# Nanobody design against a bacterial DUF493 domain-containing protein

The target is a bacterial DUF493 domain-containing protein: MDFTKLQNLLDEQVNWPEHYQFKFVVKSEKKMQVLELLDEHHVSEKLSRNGKYTSITSKKLLHSSDEVIQVYEKMSKIEGVISL

The starting nanobody, numbered sequentially rather than by an antibody scheme: QVQLVESGGGSVQAGGSLRLSCAASGYTYDINAMAWFRQAPGKGDERVAVIGLLTGITNYADSVKGRFTISQDNAKNTVYLQMNSLKPEDTALYYCASISLDGSDDLTINWGQGTQVTVSS

Here is the predicted structure of the unmutated complex.
């Protein structure tokens, strides 16, 4: 919920626009809730060895740190999601 | 391998506070996030809170929002769970996890053994 640290880092270190990579981990039965929020991202998924968790990596060309924060804000509403 | 050691559990009256600690050691360079989970008797496990170690992004279970805060120290390999306004339903074994993705996106989750929290009415 507090994105101030991340936004400060992004504003200091990233030259926009940039292909930004997100990584999420979620229980596999809930993966579609994450995928629905990543429309127009390039997405790959990988199951954990026992299949209980799915890692989701996405990339999209973004134009500002605000766009990064918006993705994380939407993800924060999904119960049990782990934003890496 | 990563080893996780939890501390700070105990018994407290409803309305009280506790602070849990989880220290990670061993091969910690690839840890992307650390999380607190809990398991109450007769219930499945619940992810309580998570923090991304590079991003600082936190996420909480709805049942603890506004009462619990996850944080990390400057070393990024120790996380804390500040638990305020505790309720009897918070009674559970609390355990931490480290979450790592390698260069091929292979997920590794390491689990601590847990620390008991008991909240009496």

All structures and binding effects here are inferred by computation, not observed in experiments.

## Around the target's C-terminal stretch

The first mutant, p.Leu101Arg in CDR3, is expected to be a much weaker binder than its parent, the starting design. Leu101 rests against target Lys23, Ser55 and Leu84, whereas the arginine mutant cannot be placed reliably on the target. A positive charge beside Lys23 is probably a poor substitute for nonpolar contact. Leucine stays.

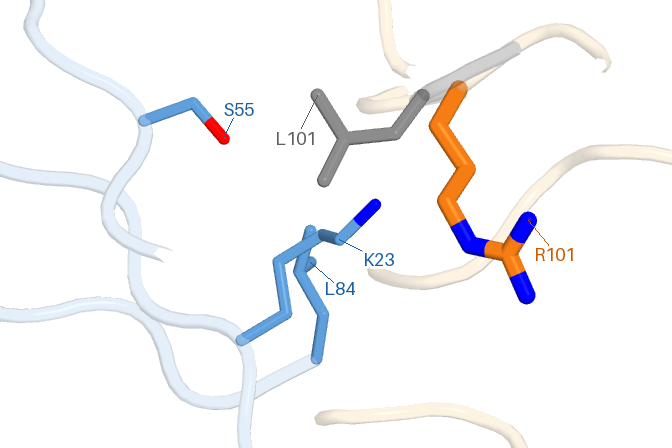
p.Leu101Arg beside target Lys23, Ser55 and Leu84, with the old side chain gray, the new one orange and target residues blue. Here and below, any dashes link polar atoms that lie close in one sampled model; the text goes by what most predictions agree on, which may be fewer bonds.

With p.Asn59Thr in CDR2, predicted affinity falls. Asn59 lies against target Ser76 and hydrogen-bonds to its backbone; threonine only grazes target Met1. The shorter, branched side chain seems unable to reproduce the amide's bond, and the parent is retained.

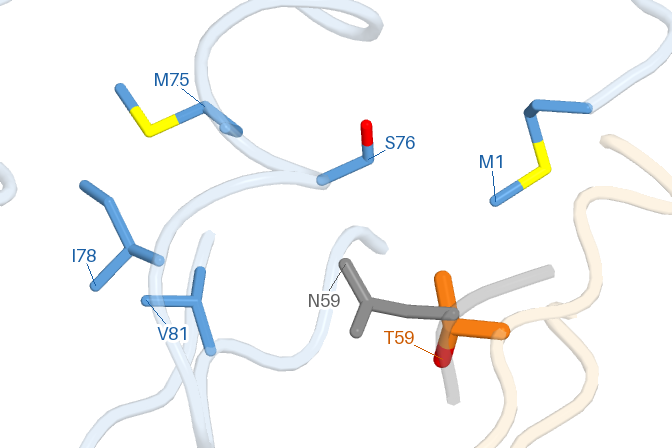
p.Asn59Thr with target Met1, Met75, Ser76, Ile78 and Val81.

Computed binding also goes down with p.Asn32Ser in CDR1. Both residues touch target Leu84, so the local contacts do not explain the result, although binder Asp105 loses its hydrogen bond to target Thr57. Asparagine is kept.

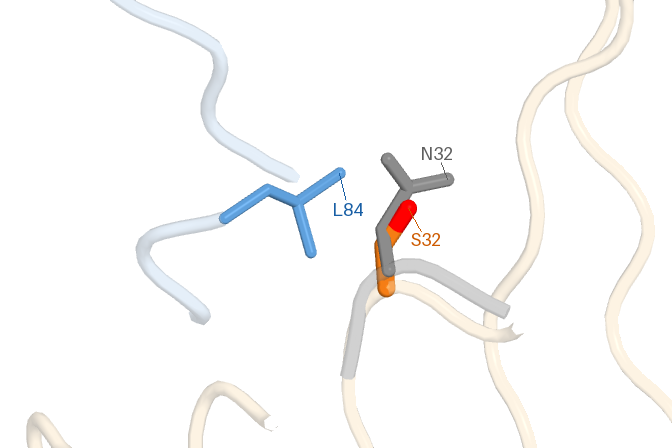
p.Asn32Ser next to target Leu84.

Next door, p.Ala33Pro is expected to reduce affinity sharply. Ala33 just brushes target Ile82 and Leu84, and the mutant has no dependable bound arrangement. Proline adds bulk and restricts the backbone, either of which could upset a close fit. It is discarded.

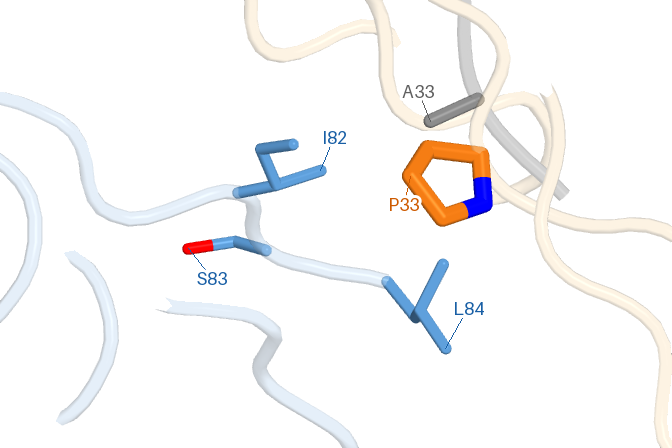
p.Ala33Pro near target Ile82, Ser83 and Leu84.

With p.Leu54Arg in CDR2, predicted affinity rises. The leucine makes no lasting contact, but arginine hydrogen-bonds to target Tyr20, Tyr72 and the backbone of Leu84. Its length and hydrogen-bond donors appear to suit these oxygen-bearing groups. Nearby, binder Thr55 now meets target Tyr72, and binder Ile57 meets target Ser83. This mutant becomes the parent.

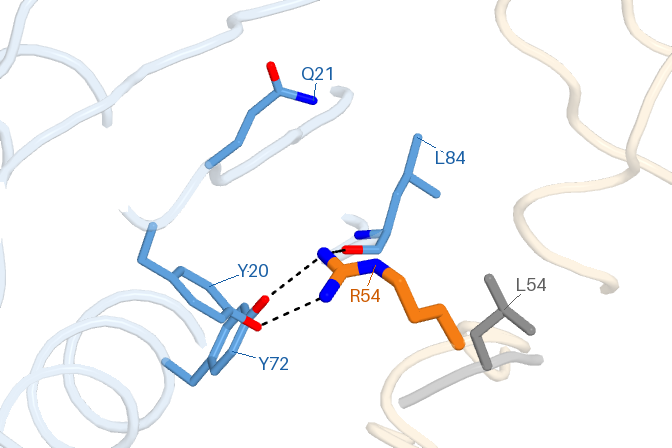
p.Leu54Arg with target Tyr20, Gln21, Tyr72 and Leu84.

## Position 54 and the CDR3 loop

The combination p.Arg54Val + p.Leu101Phe + p.Asp106Val is expected to be a weaker binder and is dropped. Val54 loses the arginine's hydrogen bonds, and Val106 gives up the salt bridge to target Lys46, which binder Asp105 takes over. Phe101 touches the same residues as leucine did. The missing polar contacts are a plausible cause, but the replacements cannot be judged separately.

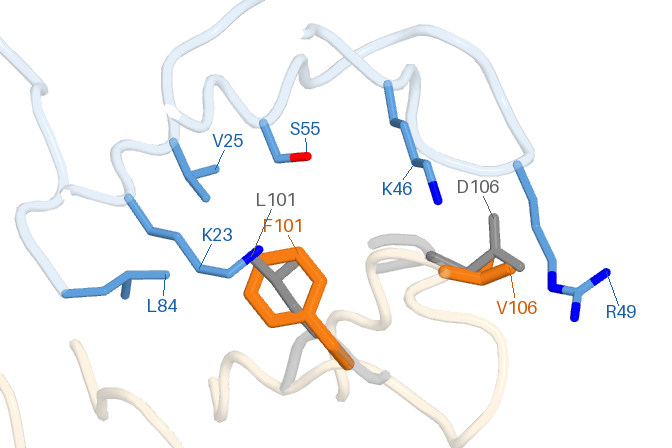
p.Leu101Phe and p.Asp106Val among target Lys23, Val25, Lys46, Arg49, Ser55 and Leu84.

On its own, p.Leu107Ile leaves predicted affinity about level. Leucine contacts target Val25 and Tyr53; isoleucine keeps Tyr53 and exchanges Val25 for Ser48, Thr54 and Ser55. This strand surface apparently accepts either shape, and the parent is unchanged.

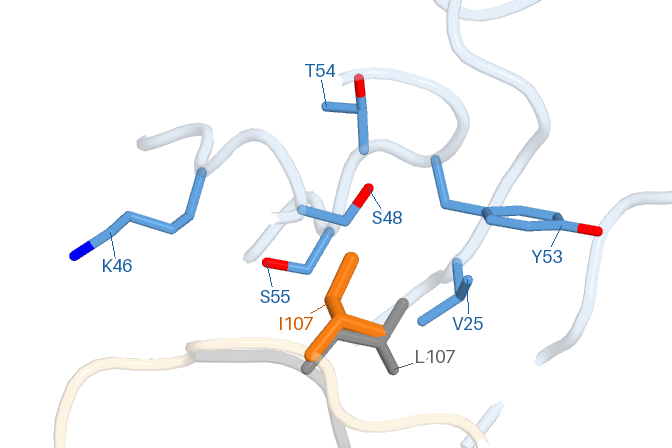
p.Leu107Ile with target Val25, Lys46, Ser48, Tyr53, Thr54 and Ser55.

Under p.Arg54Met + p.Ser104Trp + p.Asp106Leu, the modelled interface deteriorates badly. Met54 finds no steady partner, and Leu106 merely skims target Lys46 and Leu47 in place of a salt bridge. Trp104 preserves serine's backbone hydrogen bond to Lys46. Greasy side chains again seem to replace charged ones poorly, though the tryptophan may share the blame. None is carried forward.

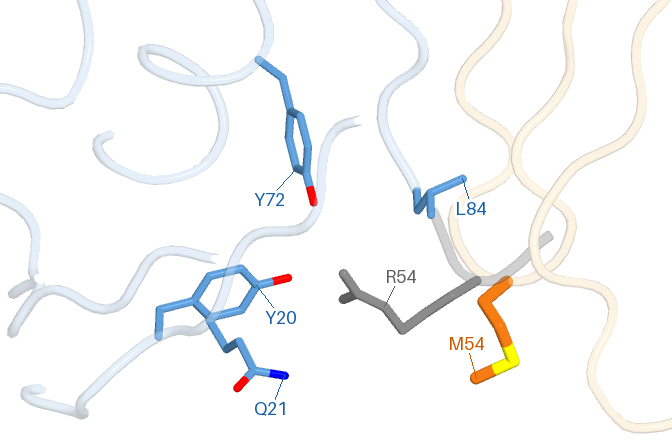
p.Arg54Met with target Tyr20, Gln21, Tyr72 and Leu84.

Computed binding hardly moves with p.Gly103Ser. Neither residue at this CDR3 position engages the target consistently, so the added hydroxyl has no evident partner. Glycine remains.

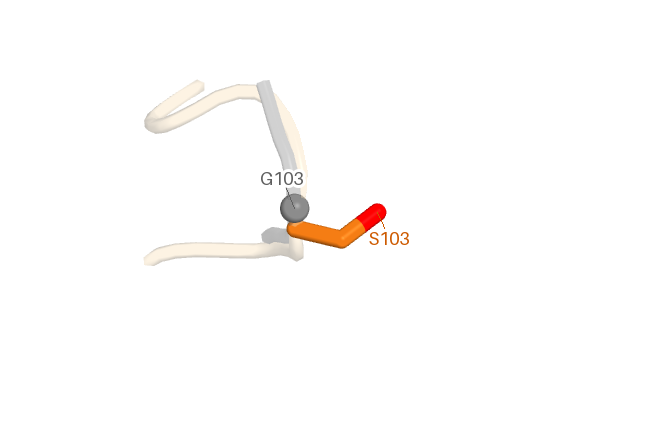
p.Gly103Ser, with no target residue close enough to be drawn.

## The helical patch and the strand surface

The CDR2 replacement p.Thr55Leu is expected to enhance affinity. Like threonine, leucine sits against Leu6 and Tyr72 in the target's helices, but its larger nonpolar surface probably suits them better. Binder Asn59 also gains hydrogen bonds to the backbone of target Ile78 and Gly80. Binder Arg54 loses its bonds to the tyrosines while keeping the one to Leu84. The mutant is the new parent.

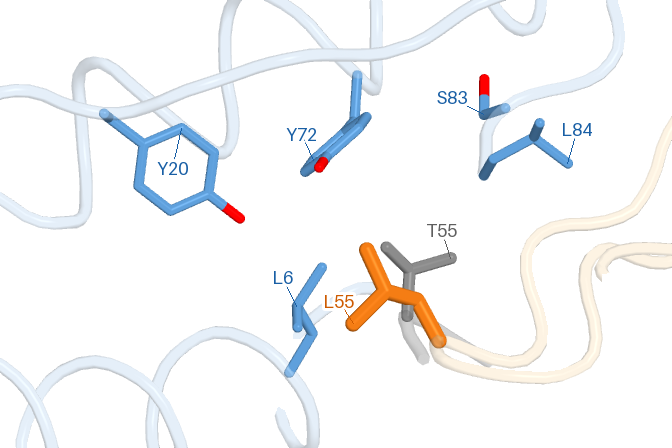
p.Thr55Leu with target Leu6, Tyr20, Tyr72, Ser83 and Leu84.

In this background, p.Leu107Ile again makes little difference to predicted affinity. Isoleucine trades target Val25 for Thr54 and Ser55, while binder Leu101 shifts from Ser55 to Val25. The neighbours seem simply to redistribute the same surface, and the parent stands.

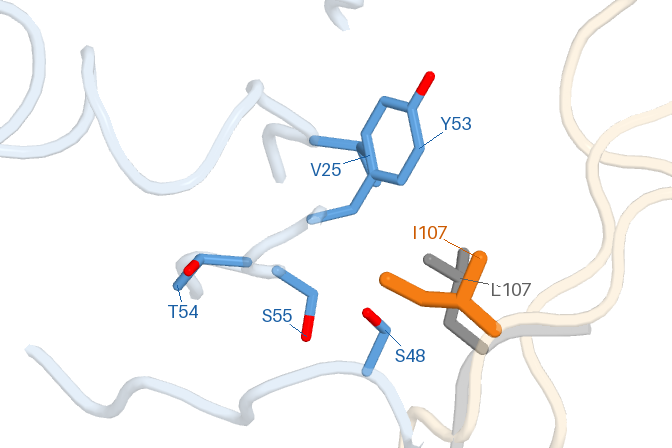
p.Leu107Ile with target Val25, Ser48, Tyr53, Thr54 and Ser55.

With p.Arg54Met alone, computed binding goes down. Methionine is long and flexible but cannot supply the hydrogen bond to the backbone of target Leu84, and binder Leu101 also loses touch with target Lys23 and Ser55. This suggests that arginine's polar tip matters even without the tyrosine bonds. Arg54 is retained.

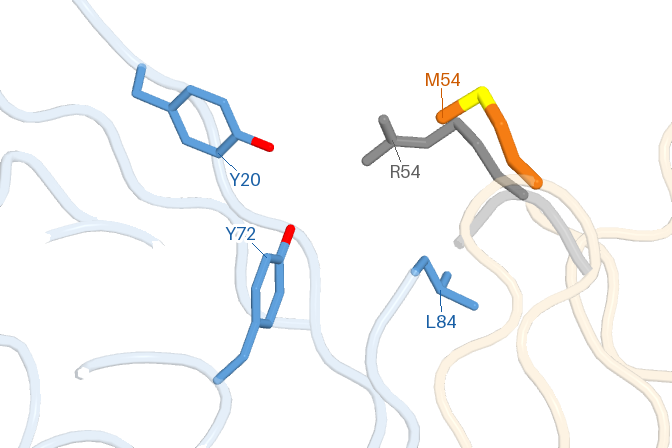
p.Arg54Met beside target Tyr20, Tyr72 and Leu84.

The mutant p.Asp30Ser + p.Ile99Phe + p.Leu107Ile is expected to be a stronger binder, and it becomes the parent. Ile99 in CDR3 contacts only target Ile82, whereas phenylalanine also reaches Val25 and Tyr53. Ile107 shifts away from Val25 as before, and position 30 in CDR1 has no steady contact with either side chain. Since Ile107 alone was neutral, the aromatic ring spanning this hydrophobic patch is the likeliest contributor, although no mutant isolates it.

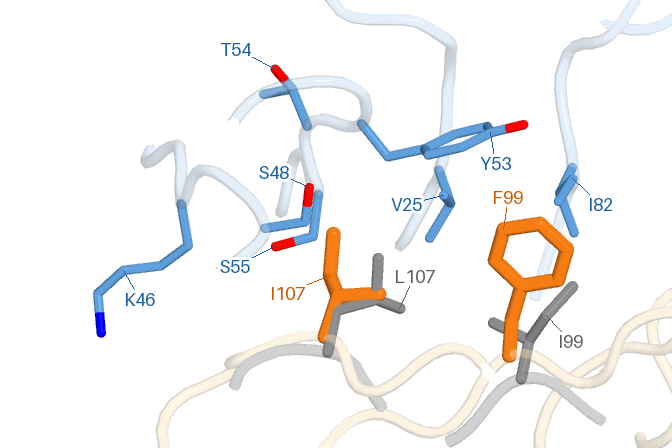
p.Leu107Ile and p.Ile99Phe with target Val25, Lys46, Ser48, Tyr53, Thr54, Ser55 and Ile82.

## The Ser76–Leu84 segment and the CDR3 contacts

Predicted affinity falls steeply with p.Ala33Tyr + p.Val50Leu + p.Asn59Val, and no trustworthy complex emerges. In the parent, Ala33 and CDR2's Val50 both sit by target Ile82, while Asn59 hydrogen-bonds to the backbone of target Ser76, Ile78, Gly80 and Val81. Crowding near Ile82 and loss of the amide could both contribute. The parent is kept.

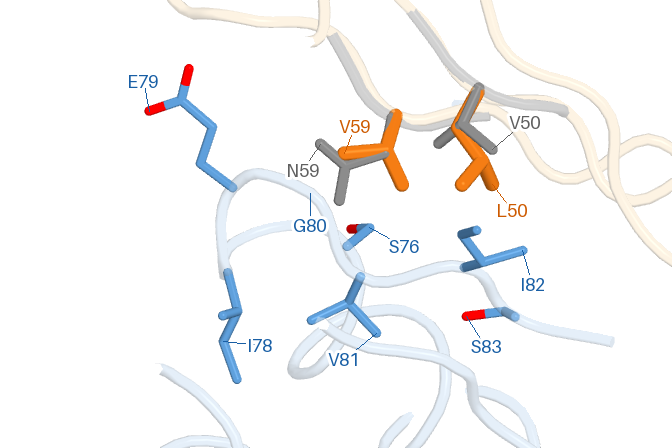
p.Asn59Val and p.Val50Leu, laid onto the parent's pose, with target residues Ser76 and Ile78 through Ser83.

The single replacement p.Asn59Ile is expected to reduce affinity greatly and is set aside. Isoleucine leans on target Ser76 but makes none of the backbone hydrogen bonds. Together with the threonine result, this suggests that the target loop needs an amide's reach and polarity.

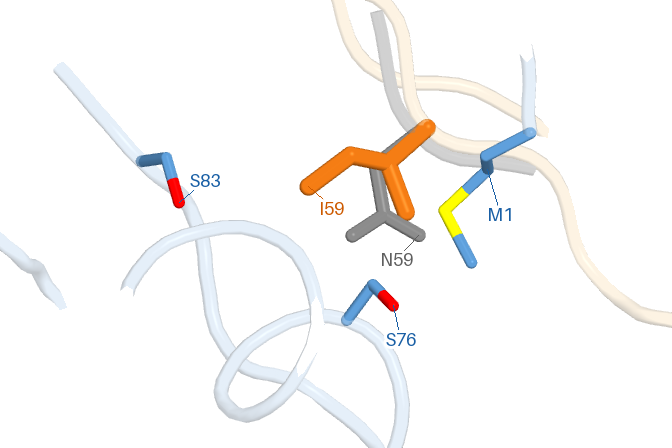
p.Asn59Ile with target Met1, Ser76 and Ser83, the parent binder laid onto the new pose.

With p.Phe99Ile + p.Leu101Ile + p.Ile107Phe, the modelled interface deteriorates severely. Ile99 loses target Val25 and Tyr53 and scarcely reaches Ile82, while Ile101 retains only Leu84. Phe107 picks up target Val25, but binder Asp105 loses its hydrogen bonds to target Ser55 and Thr57. A ring at 107 apparently cannot stand in for one at 99, though the change at 101 clouds the comparison. The parent stays.

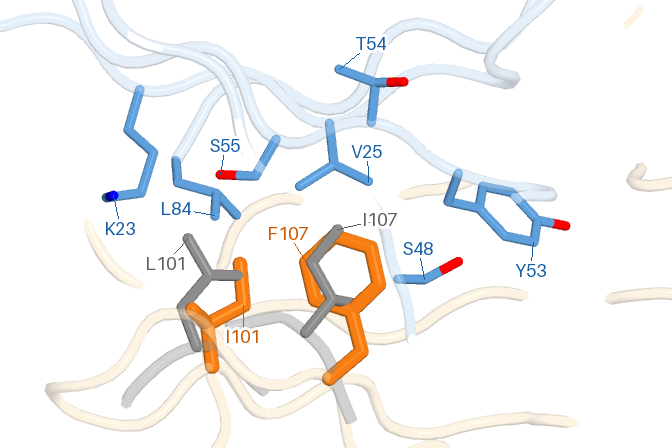
p.Ile107Phe and p.Leu101Ile with target Lys23, Val25, Ser48, Tyr53, Thr54, Ser55 and Leu84.

The mutant p.Ala33Met + p.Asn59Thr + p.Ser104Glu is expected to be a far weaker binder and is not adopted. It has no reliable placement on the target, so the effect of Glu104 near target Lys46 cannot be read. Thr59 was already unfavorable alone, and methionine may overfill the space that Ala33 occupies beside target Ile82.

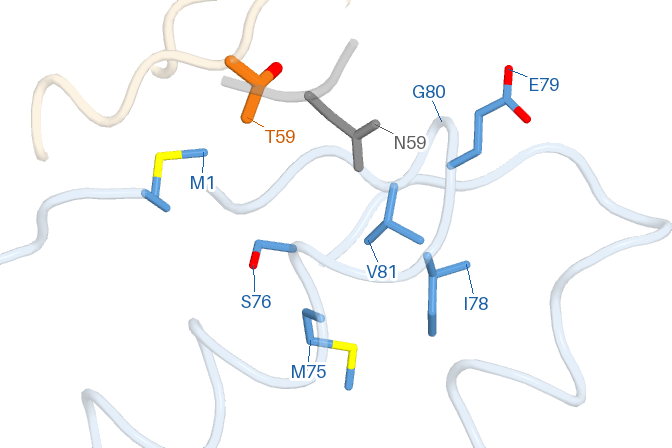
p.Asn59Thr with target Met1, Met75, Ser76 and Ile78 through Val81.

Computed binding is essentially unchanged by p.Ser104Thr. Threonine keeps the backbone hydrogen bond to target Lys46 and adds another bond to the same residue. A bond to a flexible lysine may gain little over hydration by water. Serine remains.

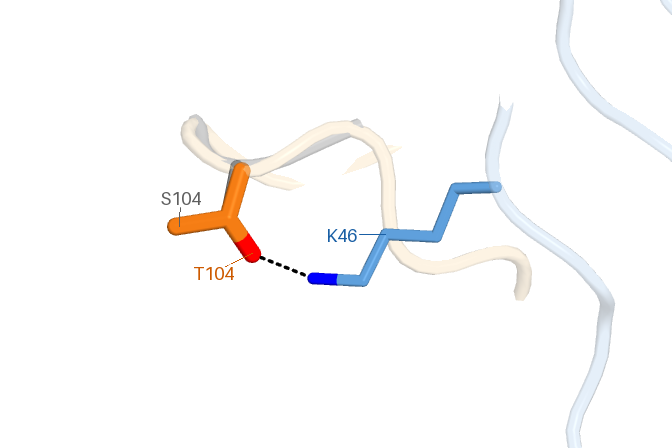
p.Ser104Thr beside target Lys46.

With p.Ala33Leu, predicted affinity falls a long way, and the bound arrangement is again uncertain. Alanine only lightly touches target Ile82 and Leu84, yet every larger residue tried here, alone or in combination, accompanies a large predicted loss. Light contact therefore need not mean spare room, and alanine is kept.

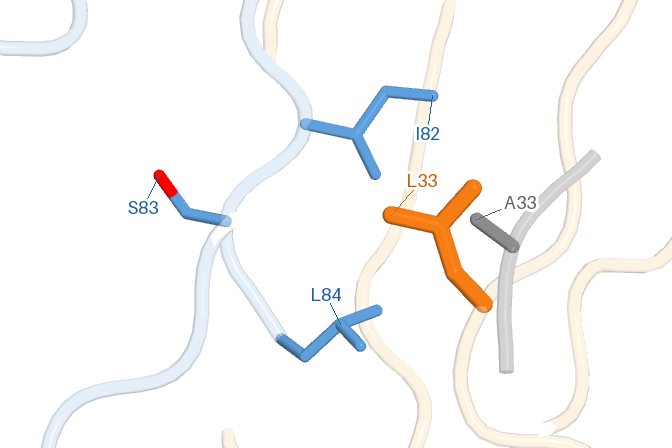
p.Ala33Leu near target Ile82, Ser83 and Leu84.

## The interface as a whole

The best design carries p.Asp30Ser + p.Leu54Arg + p.Thr55Leu + p.Ile99Phe + p.Leu107Ile. Its interface is modelled with confidence, and it is expected to be a much stronger binder than the starting nanobody.

Its sequence is: QVQLVESGGGSVQAGGSLRLSCAASGYTYSINAMAWFRQAPGKGDERVAVIGLRLGITNYADSVKGRFTISQDNAKNTVYLQMNSLKPEDTALYYCASFSLDGSDDITINWGQGTQVTVSS

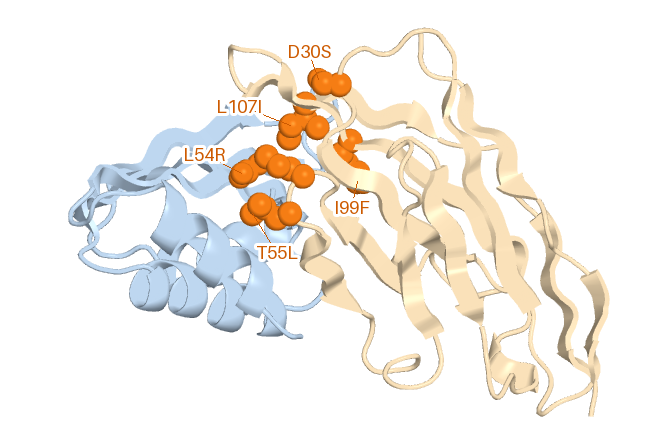
The final complex, with the target pale blue, the binder pale orange and the side chains that differ from the start shown as orange spheres.

The predictions favor nonpolar cover on two target surfaces. The helical patch at Leu6 and Tyr72 suits binder Leu55, with Ile57 alongside. The patch formed by Val25, Tyr53 and Ile82 appears to suit an aromatic residue at binder position 99, supported by Val50, Leu101, Ile109 and either leucine or isoleucine at 107.

They also favor polar side chains that meet the target's backbone: Asn59 for the loop from Ser76 to Val81, and Arg54 for Leu84, which binder Asn32 also touches. Binder Asp105 and Asp106 complement target Lys23 and Lys46, though neither was replaced alone. Small changes at binder positions 103 and 104 make little predicted difference.

The replacements to avoid, by these predictions, are anything larger than alanine at 33, serine at 32, branched residues in place of Asn59, nonpolar residues at 54, and arginine at 101, where the target already presents a positive charge.